# Reading an interface: a minibinder for a Sphingobium EthD domain protein

An arginine projects from a glutamate-rich helix of our target, an EthD domain-containing protein from Sphingobium. It offers a binder both a charged tip to pair with and a long stem to lean against.

Target sequence: MFKIMTLMKRKSGTSMQQLIDYYENTHSALGLKVWKEIGKAPKRYVRRYFRPMTFGTEQEDMGEAPEMPFDVAMELWFDSREDCEEFFRLGSAPPNGDLFAEDERRFLERDRSLMVVLEEHETDLSA

Starting binder: NEEEEKIAYYRMRVIVFISLQKEDGLITEEELKELIKKMKKLKTSEEVYKYYEEIFEKIKKRR

Co-folded model of the target and the binder:
């Protein structure tokens, strides 16, 4: 599997719940519609919303939550790197790219996004 | 404005694609920098997308 993750920050002045509501109900639906039209979709599409936790740290004693650089990680999985590359090529072709550019502006600080390829190392815990 | 946001979006797609090629060793850091310099001279979102397709096809042929 070829796996990518995009780390994103919500638009200034919006809440975590507004981020979740928009991404789940509007933006993800736009994605599915475009993917159906281009005939290419990821094997997996996951949004992982961050819920900051502090425990065993002196920061809790100061009464301040840490500022988070990102609010959500989105994962896309593909059978191959070539599938991923073709997916983004077709998905960004006008007018699709225009639609994504406009929609992301509504709920994300797009210039704060970071995209990574995941190198996974797994420990087998089965007995 | 809307055109500026589109240009930024398509530039991001170019950067992501060519960064993958550098990570794979298919292009050098020098080639990456030259591709970015050429990209930044483009004035419209359509020009940036066309450039992306051109790079995509060139890379595909190298493989």
């Amino acid at each position: 599997m070829f796996k990518i993750m995009t780390l994103m920050k919500r638009k200034s002045g919006t809440s975590m719940q507004q981020l979740i509501d928009y991404y789940e109900n509007t933006h993800s639906a736009l994605g599915l519609k475009v993917w159906k039209e281009i005939g290419k979709a990821p094997k997996r599409y996951v949004r992982r919303y961050f819920r900051p936790m502090t425990f065993g740290t002196e920061q809790e004693d100061m009464g301040e939550a840490p500022e988070m650089p990102f609010d959500v990680a989105m994962e896309l999985w593909f059978d191959s790197r070539e599938d991923c590359e073709e997916f983004f090529r077709l998905g960004s072709a006008p007018p699709n790219g225009d639609l994504f550019a406009e929609d992301e502006r509504r709920f994300l600080e797009r210039d704060r996004s970071l995209m990574v390829v995941l190198e996974e190392h797994e420990t087998d815990l089965s007995a | 404005n809307e055109e500026e946001e589109k240009i930024a979006y398509y530039r991001m797609r170019v950067i992501v694609f060519i960064s993958l090629q550098k990570e794979d060793g298919l292009i050098t850091e020098e080639e990456l920098k030259e591709l970015i310099k050429k990209m930044k001279k483009l004035k419209t979102s359509e020009e940036v997308y066309k450039y992306y397709e051109e790079i995509f096809e060139k890379i595909k042929k190298r493989r």

That arginine is target R89. The 63-residue binder meets it with helix 3, while helix 1 runs across the wider site. Every complex here is modeled, and every outcome is a prediction from those models rather than a measurement. Each round makes swaps in the current lead, the best binder so far.

## Round 1: L20V/Q21E

L20V/Q21E makes predicted binding far weaker. On helix 1, L20 grazes target F2, R81, E85 and V117, while Q21 hydrogen-bonds to R81 and E85. Valine has less reach and glutamate could repel E85, but the variant has no reliable placement in which to check either idea.

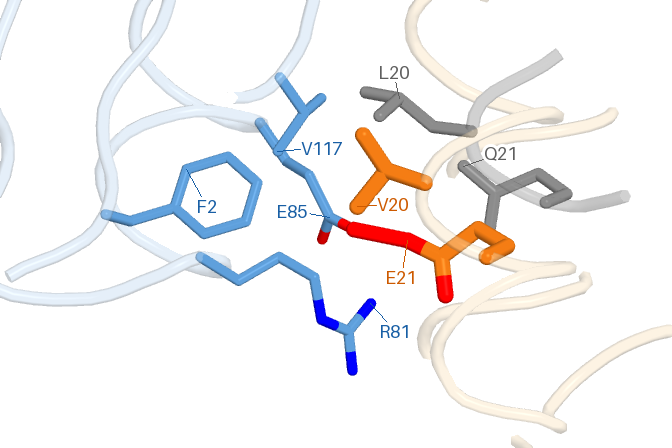
L20V/Q21E near target F2, R81, E85 and V117, with old side chains gray, new ones orange and target residues blue. Only one of the repeated predictions is pictured each time, with dashes for its possible hydrogen bonds; some don't hold up in repeat predictions, and the text doesn't count them.

## Round 2: Q21L/R63W

The predicted effect of Q21L/R63W is strongly negative. Leucine cannot make Q21's hydrogen bonds, and tryptophan cannot replace the salt bridge from the binder's terminal R63 to target E85. Either loss could matter, though the new geometry is uncertain.

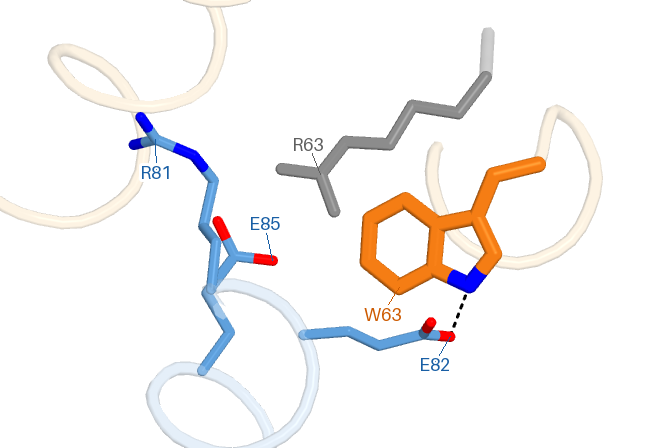
R63W beside target R81, E82 and E85.

## Round 3: D24E/Y49F/Y52H

With D24E/Y49F/Y52H, predicted binding is much weaker. Binder D24 pairs with target R81; on helix 3, Y49 rests on target A93 and P94, and Y52 on R89. The swaps look conservative, yet together they leave no convincing bound arrangement.

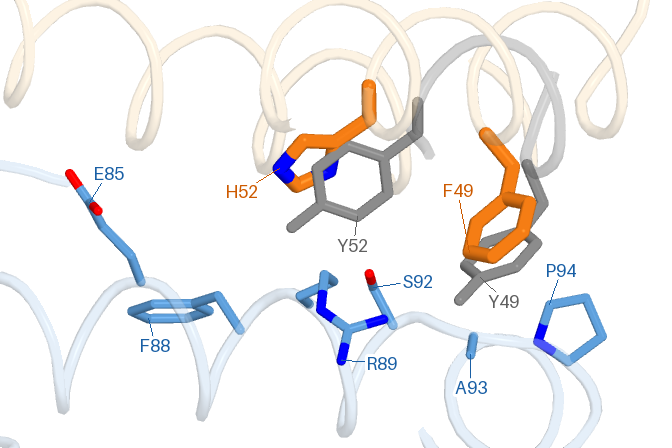
Y49F/Y52H with target E85, F88, R89, S92, A93 and P94.

## Round 4: E5D/M12R

E5D/M12R gives far stronger predicted binding and becomes the current lead. On helix 1, E5 forms a salt bridge with target R110, whereas the shorter D5 bridges both R105 and R110. M12 has no steady partner, but R12 pairs with target E104. Better charge matching is a plausible cause, though the two contributions cannot be separated.

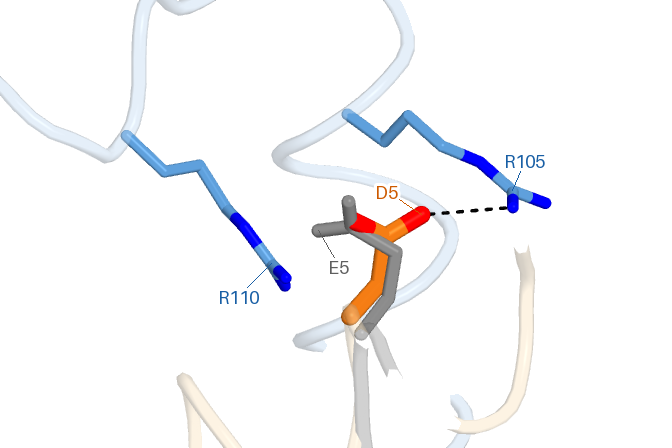
E5D with target R105 and R110.

## Round 5: D24N/F56G

D24N/F56G has a large negative predicted effect. N24 trades the salt bridge to target R81 for a hydrogen bond. On helix 3, G56 loses the ring that covers target E85 and R89, and binder E53 also lets go of R89. Glycine may both leave a gap and loosen the helix.

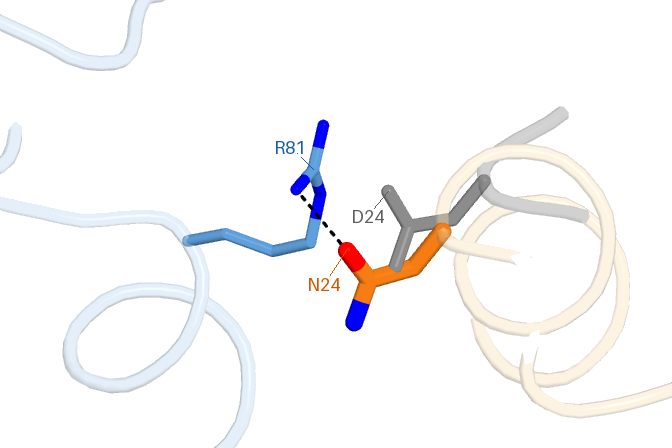
D24N beside target R81.

## Round 6: R12L/L20F/F56Y

R12L/L20F/F56Y leaves predicted binding about the same, so the current lead stays. F20 spreads over target F2, R81, C84, E85 and V117, and Y56 adds hydrogen bonds to target E86. Meanwhile, L12 drops the bridge to target E104, and binder E53 loses its hold on R89. Gains and losses may cancel.

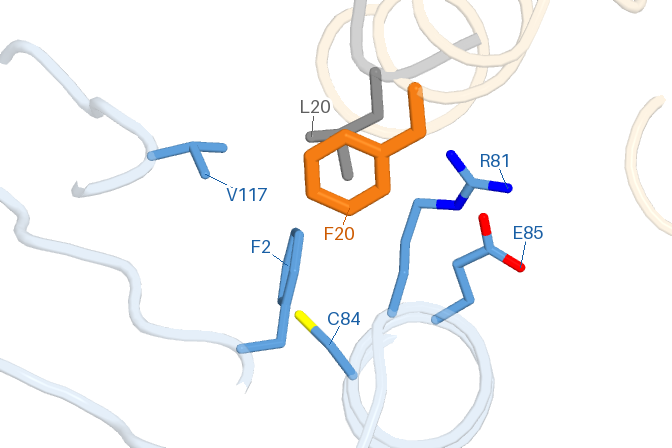
L20F among target F2, R81, C84, E85 and V117.

## Round 7: N1D/E4Q/A8N

Predicted binding is weaker with N1D/E4Q/A8N. These N-terminal positions at most brush target R105 or R110, before and after, so their contacts explain little. Binder R12 now lies near target R110, possibly adding repulsion.

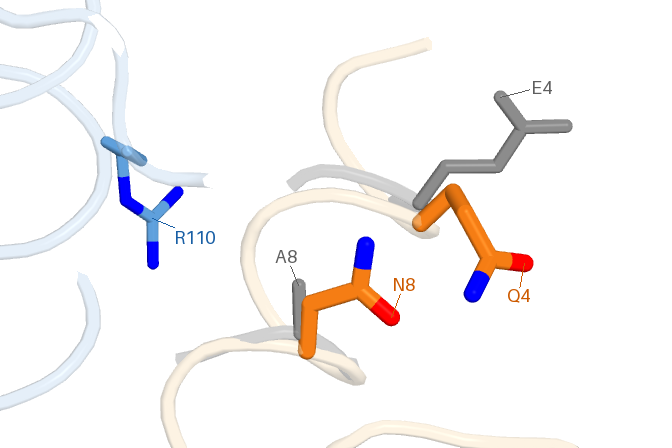
A8N and E4Q near target R110.

## Round 8: E4D/V16N/Y49W

For E4D/V16N/Y49W the predicted effect is positive, and all three swaps join the current lead. D4 stays peripheral, and N16 sits against target M115 as valine does. W49 keeps tyrosine's contacts with target A93 and P94 and adds R89 and S92, while binder Y10 gains P94. The broader ring may help, but it is not tested alone.

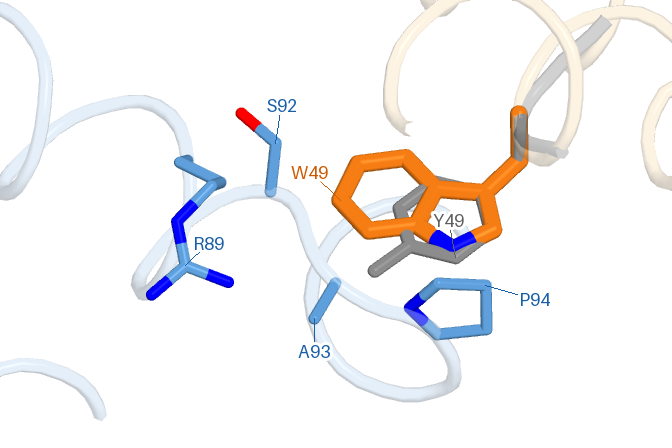
Y49W against target R89, S92, A93 and P94.

## Round 9: Y10N/F56R

Y10N/F56R weakens predicted binding sharply. On helix 1, Y10 lies against target P94 and G97 and hydrogen-bonds to D98, a span asparagine probably cannot cover. R56 would bring positive charge toward target R89. The variant cannot be placed confidently, so both explanations are tentative.

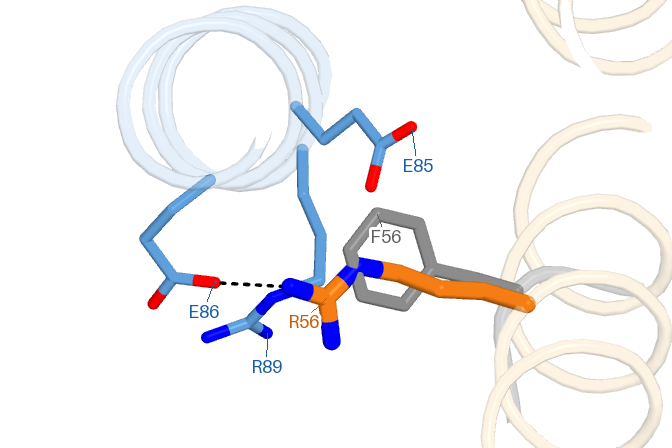
F56R near target E85, E86 and R89.

## Round 10: Y10A/F56L

Y10A/F56L also gives far weaker predicted binding. Again, no dependable complex emerges. Neither swap adds charge, so repulsion cannot explain both rounds. What they share is the loss of two rings, one by target D98 and one by R89, suggesting that at least one matters.

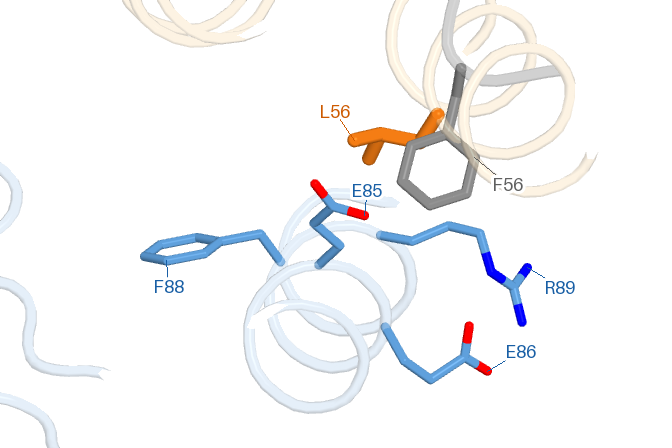
F56L near target E85, E86, F88 and R89.

## Round 11: Y9F/E53G

The predicted effect of Y9F/E53G is roughly neutral, and neither swap is kept. On helix 1, F9 retains the packing against target S92, G97, F100, A101 and E104 but loses the hydrogen bond to S92, which binder R13 now supplies. G53 gives up the bridge to target R89, while binder R63 gains one to E82. These replacements may compensate.

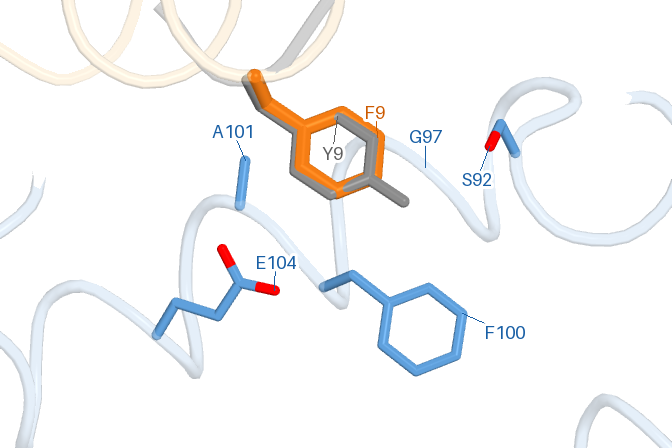
Y9F among target S92, G97, F100, A101 and E104.

## Round 12: W49Q/E53I

After W49Q/E53I, predicted binding is much weaker. Q49 touches target P94 and hydrogen-bonds to the S92 backbone, but no longer covers R89 or A93. I53 cannot pair with target R89. Since round 11 tolerates losing that bridge, the missing tryptophan is the likelier cause.

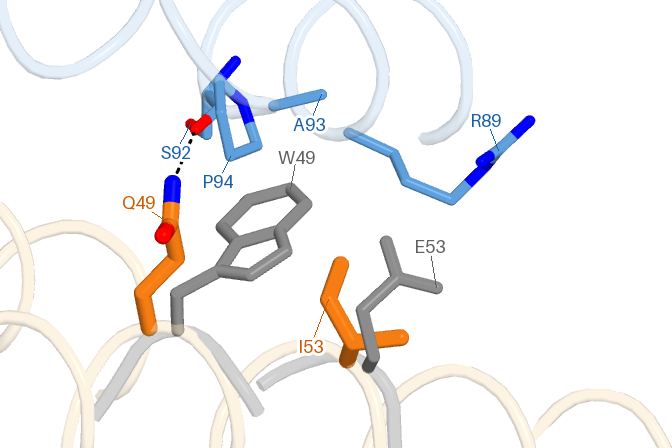
W49Q/E53I with target R89, S92, A93 and P94.

## Round 13: E2K/D24A

E2K/D24A strengthens predicted binding and is carried forward. Binder E2 sits near target E102, acid beside acid; K2 removes that mismatch while hardly making contact. A24 still rests on target R81 without a salt bridge, and binder L20 gains target M115. Relieved repulsion and new packing may outweigh the bridges lost to R81 and R105.

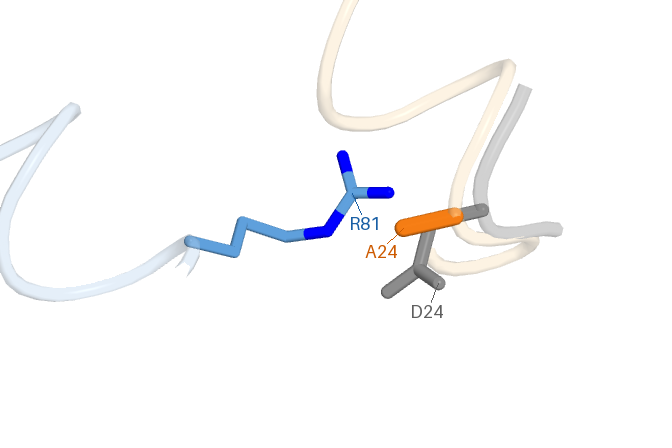
D24A beside target R81.

## Round 14: K6F/E23Y

K6F/E23Y makes little difference to predicted binding, and the current lead stands. On helix 1, F6 extends lysine's contact with target D98 to A101 and E102. Position 23, previously unengaged, just skims target V117 and E119. Binder L20 loses target M115, perhaps offsetting the additions.

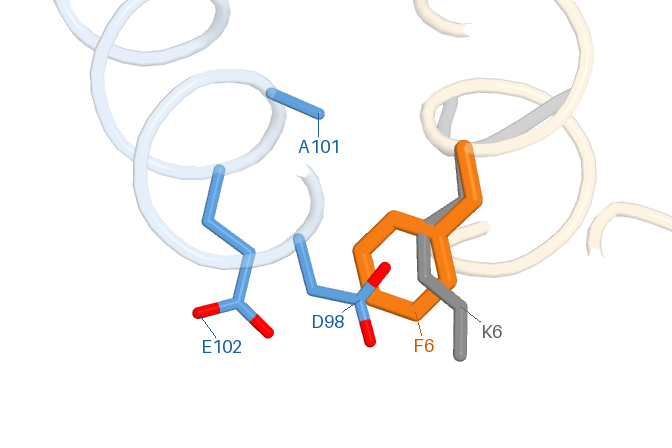
K6F with target D98, A101 and E102.

## Round 15: R13W/E23Q/A24R

The predicted effect of R13W/E23Q/A24R is large and negative. Midway along helix 1, W13 keeps arginine's contacts with target F88 and S92 and reaches M115, which binder L20 loses. Q23 only grazes target V117. R24 bridges target E82 and E85 but sits against the positive R81. Crowding or repulsion may outweigh the new contacts.

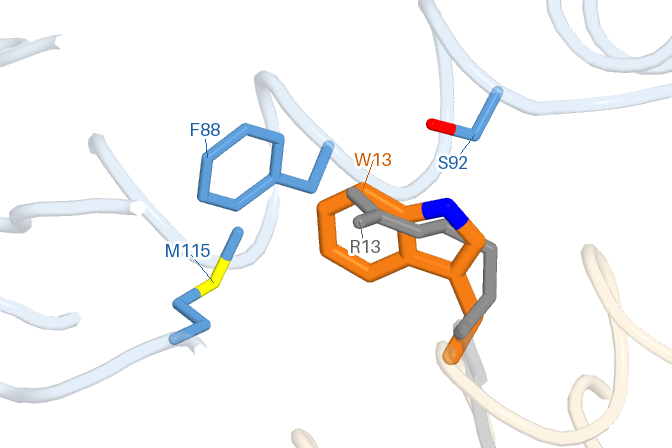
R13W with target F88, S92 and M115.

## Round 16: D4E/D5E/Y9F

D4E/D5E/Y9F yields weaker predicted binding. E4 loses a faint contact with target R110, and E5 shifts its salt bridge from R110 to R105. F9 loses both packing and hydrogen bonding at target S92. Because Y9F is tolerated in round 11, the longer acids may contribute, though nothing isolates them.

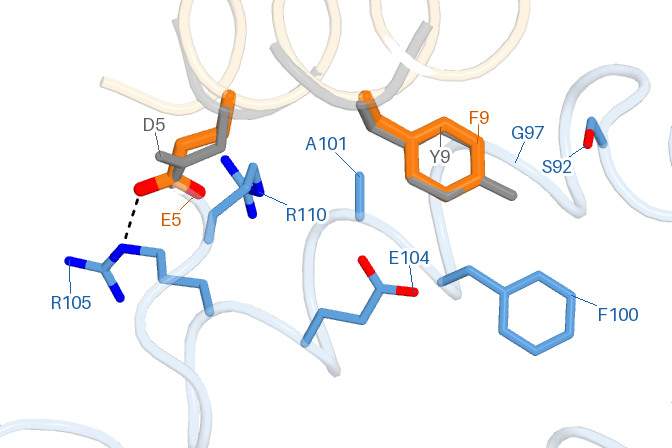
Y9F and D5E with target S92, G97, F100, A101, E104, R105 and R110.

## Round 17: K6F/I55V

Predicted binding is essentially unchanged by K6F/I55V, which is not kept. F6 again adds target A101 and E102 to D98, while position 55 on helix 3 has no steady contact either way. Two similar results suggest that a ring at position 6 offers little.

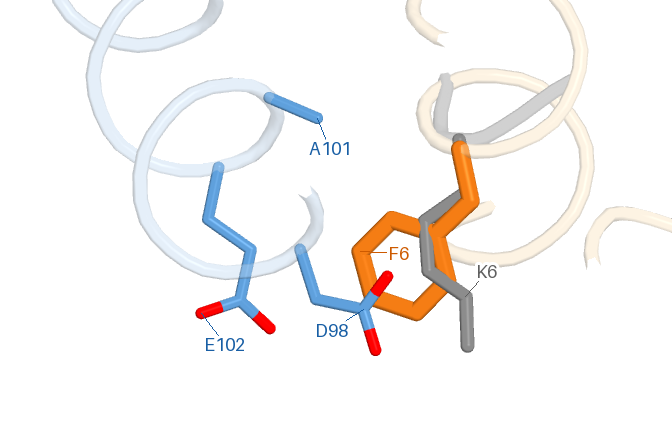
K6F against target D98, A101 and E102.

## Round 18: R12A/F17M/Q21L

R12A/F17M/Q21L has a negative predicted effect. A12 loses the bridge to target E104. Further along helix 1, M17 contacts target F88 and S92 instead of E85, and L21 touches E85 without glutamine's hydrogen bond. Removing polar partners from two target acids plausibly accounts for the cost.

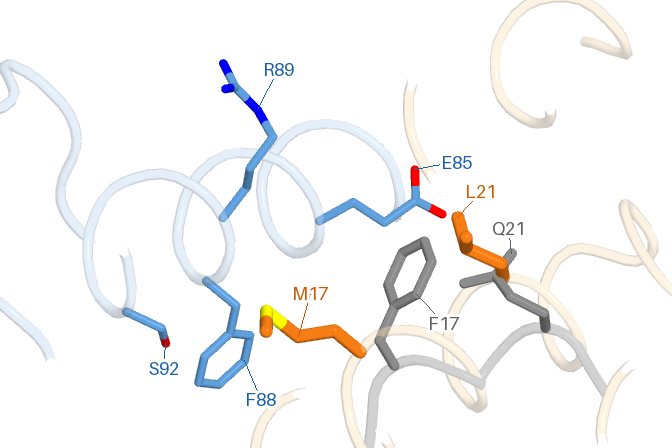
F17M/Q21L with target E85, F88, R89 and S92.

## The resulting design

The best design comes from round 13. It carries E2K/E4D/E5D/M12R/V16N/D24A/Y49W, and its predicted binding is far stronger than the starting binder's, with a confidently modeled interface.

Final sequence: NKEDDKIAYYRRRVINFISLQKEAGLITEEELKELIKKMKKLKTSEEVWKYYEEIFEKIKKRR

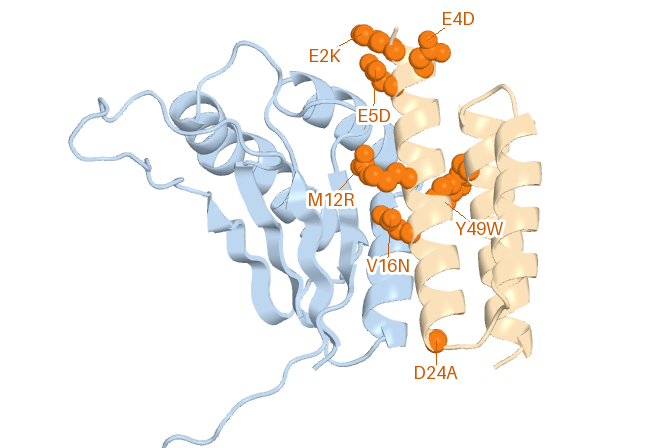
The final complex, with the target pale blue, the binder pale orange and side chains that differ from the start as orange spheres.

## What this target wants

The predictions favor an aromatic center with matched charges around it, although grouped swaps leave individual roles uncertain. Binder Y9 and Y10 cover the target's stretch from S92 to E104, while W49, Y52 and F56 gather around target R89. Nearby, the favored pattern is a short acid at binder position 5 facing target R105 and R110, arginine at 12 for target E104, and glutamine at 21 for target E85. Lysine at 2 avoids repelling target E102, and alanine suffices at 24.

The predictions disfavor combinations that strip rings from binder positions 10, 49 or 56, replace Q21, or put arginine beside target R81 or R89. Extra contacts alone do not ensure stronger predicted binding.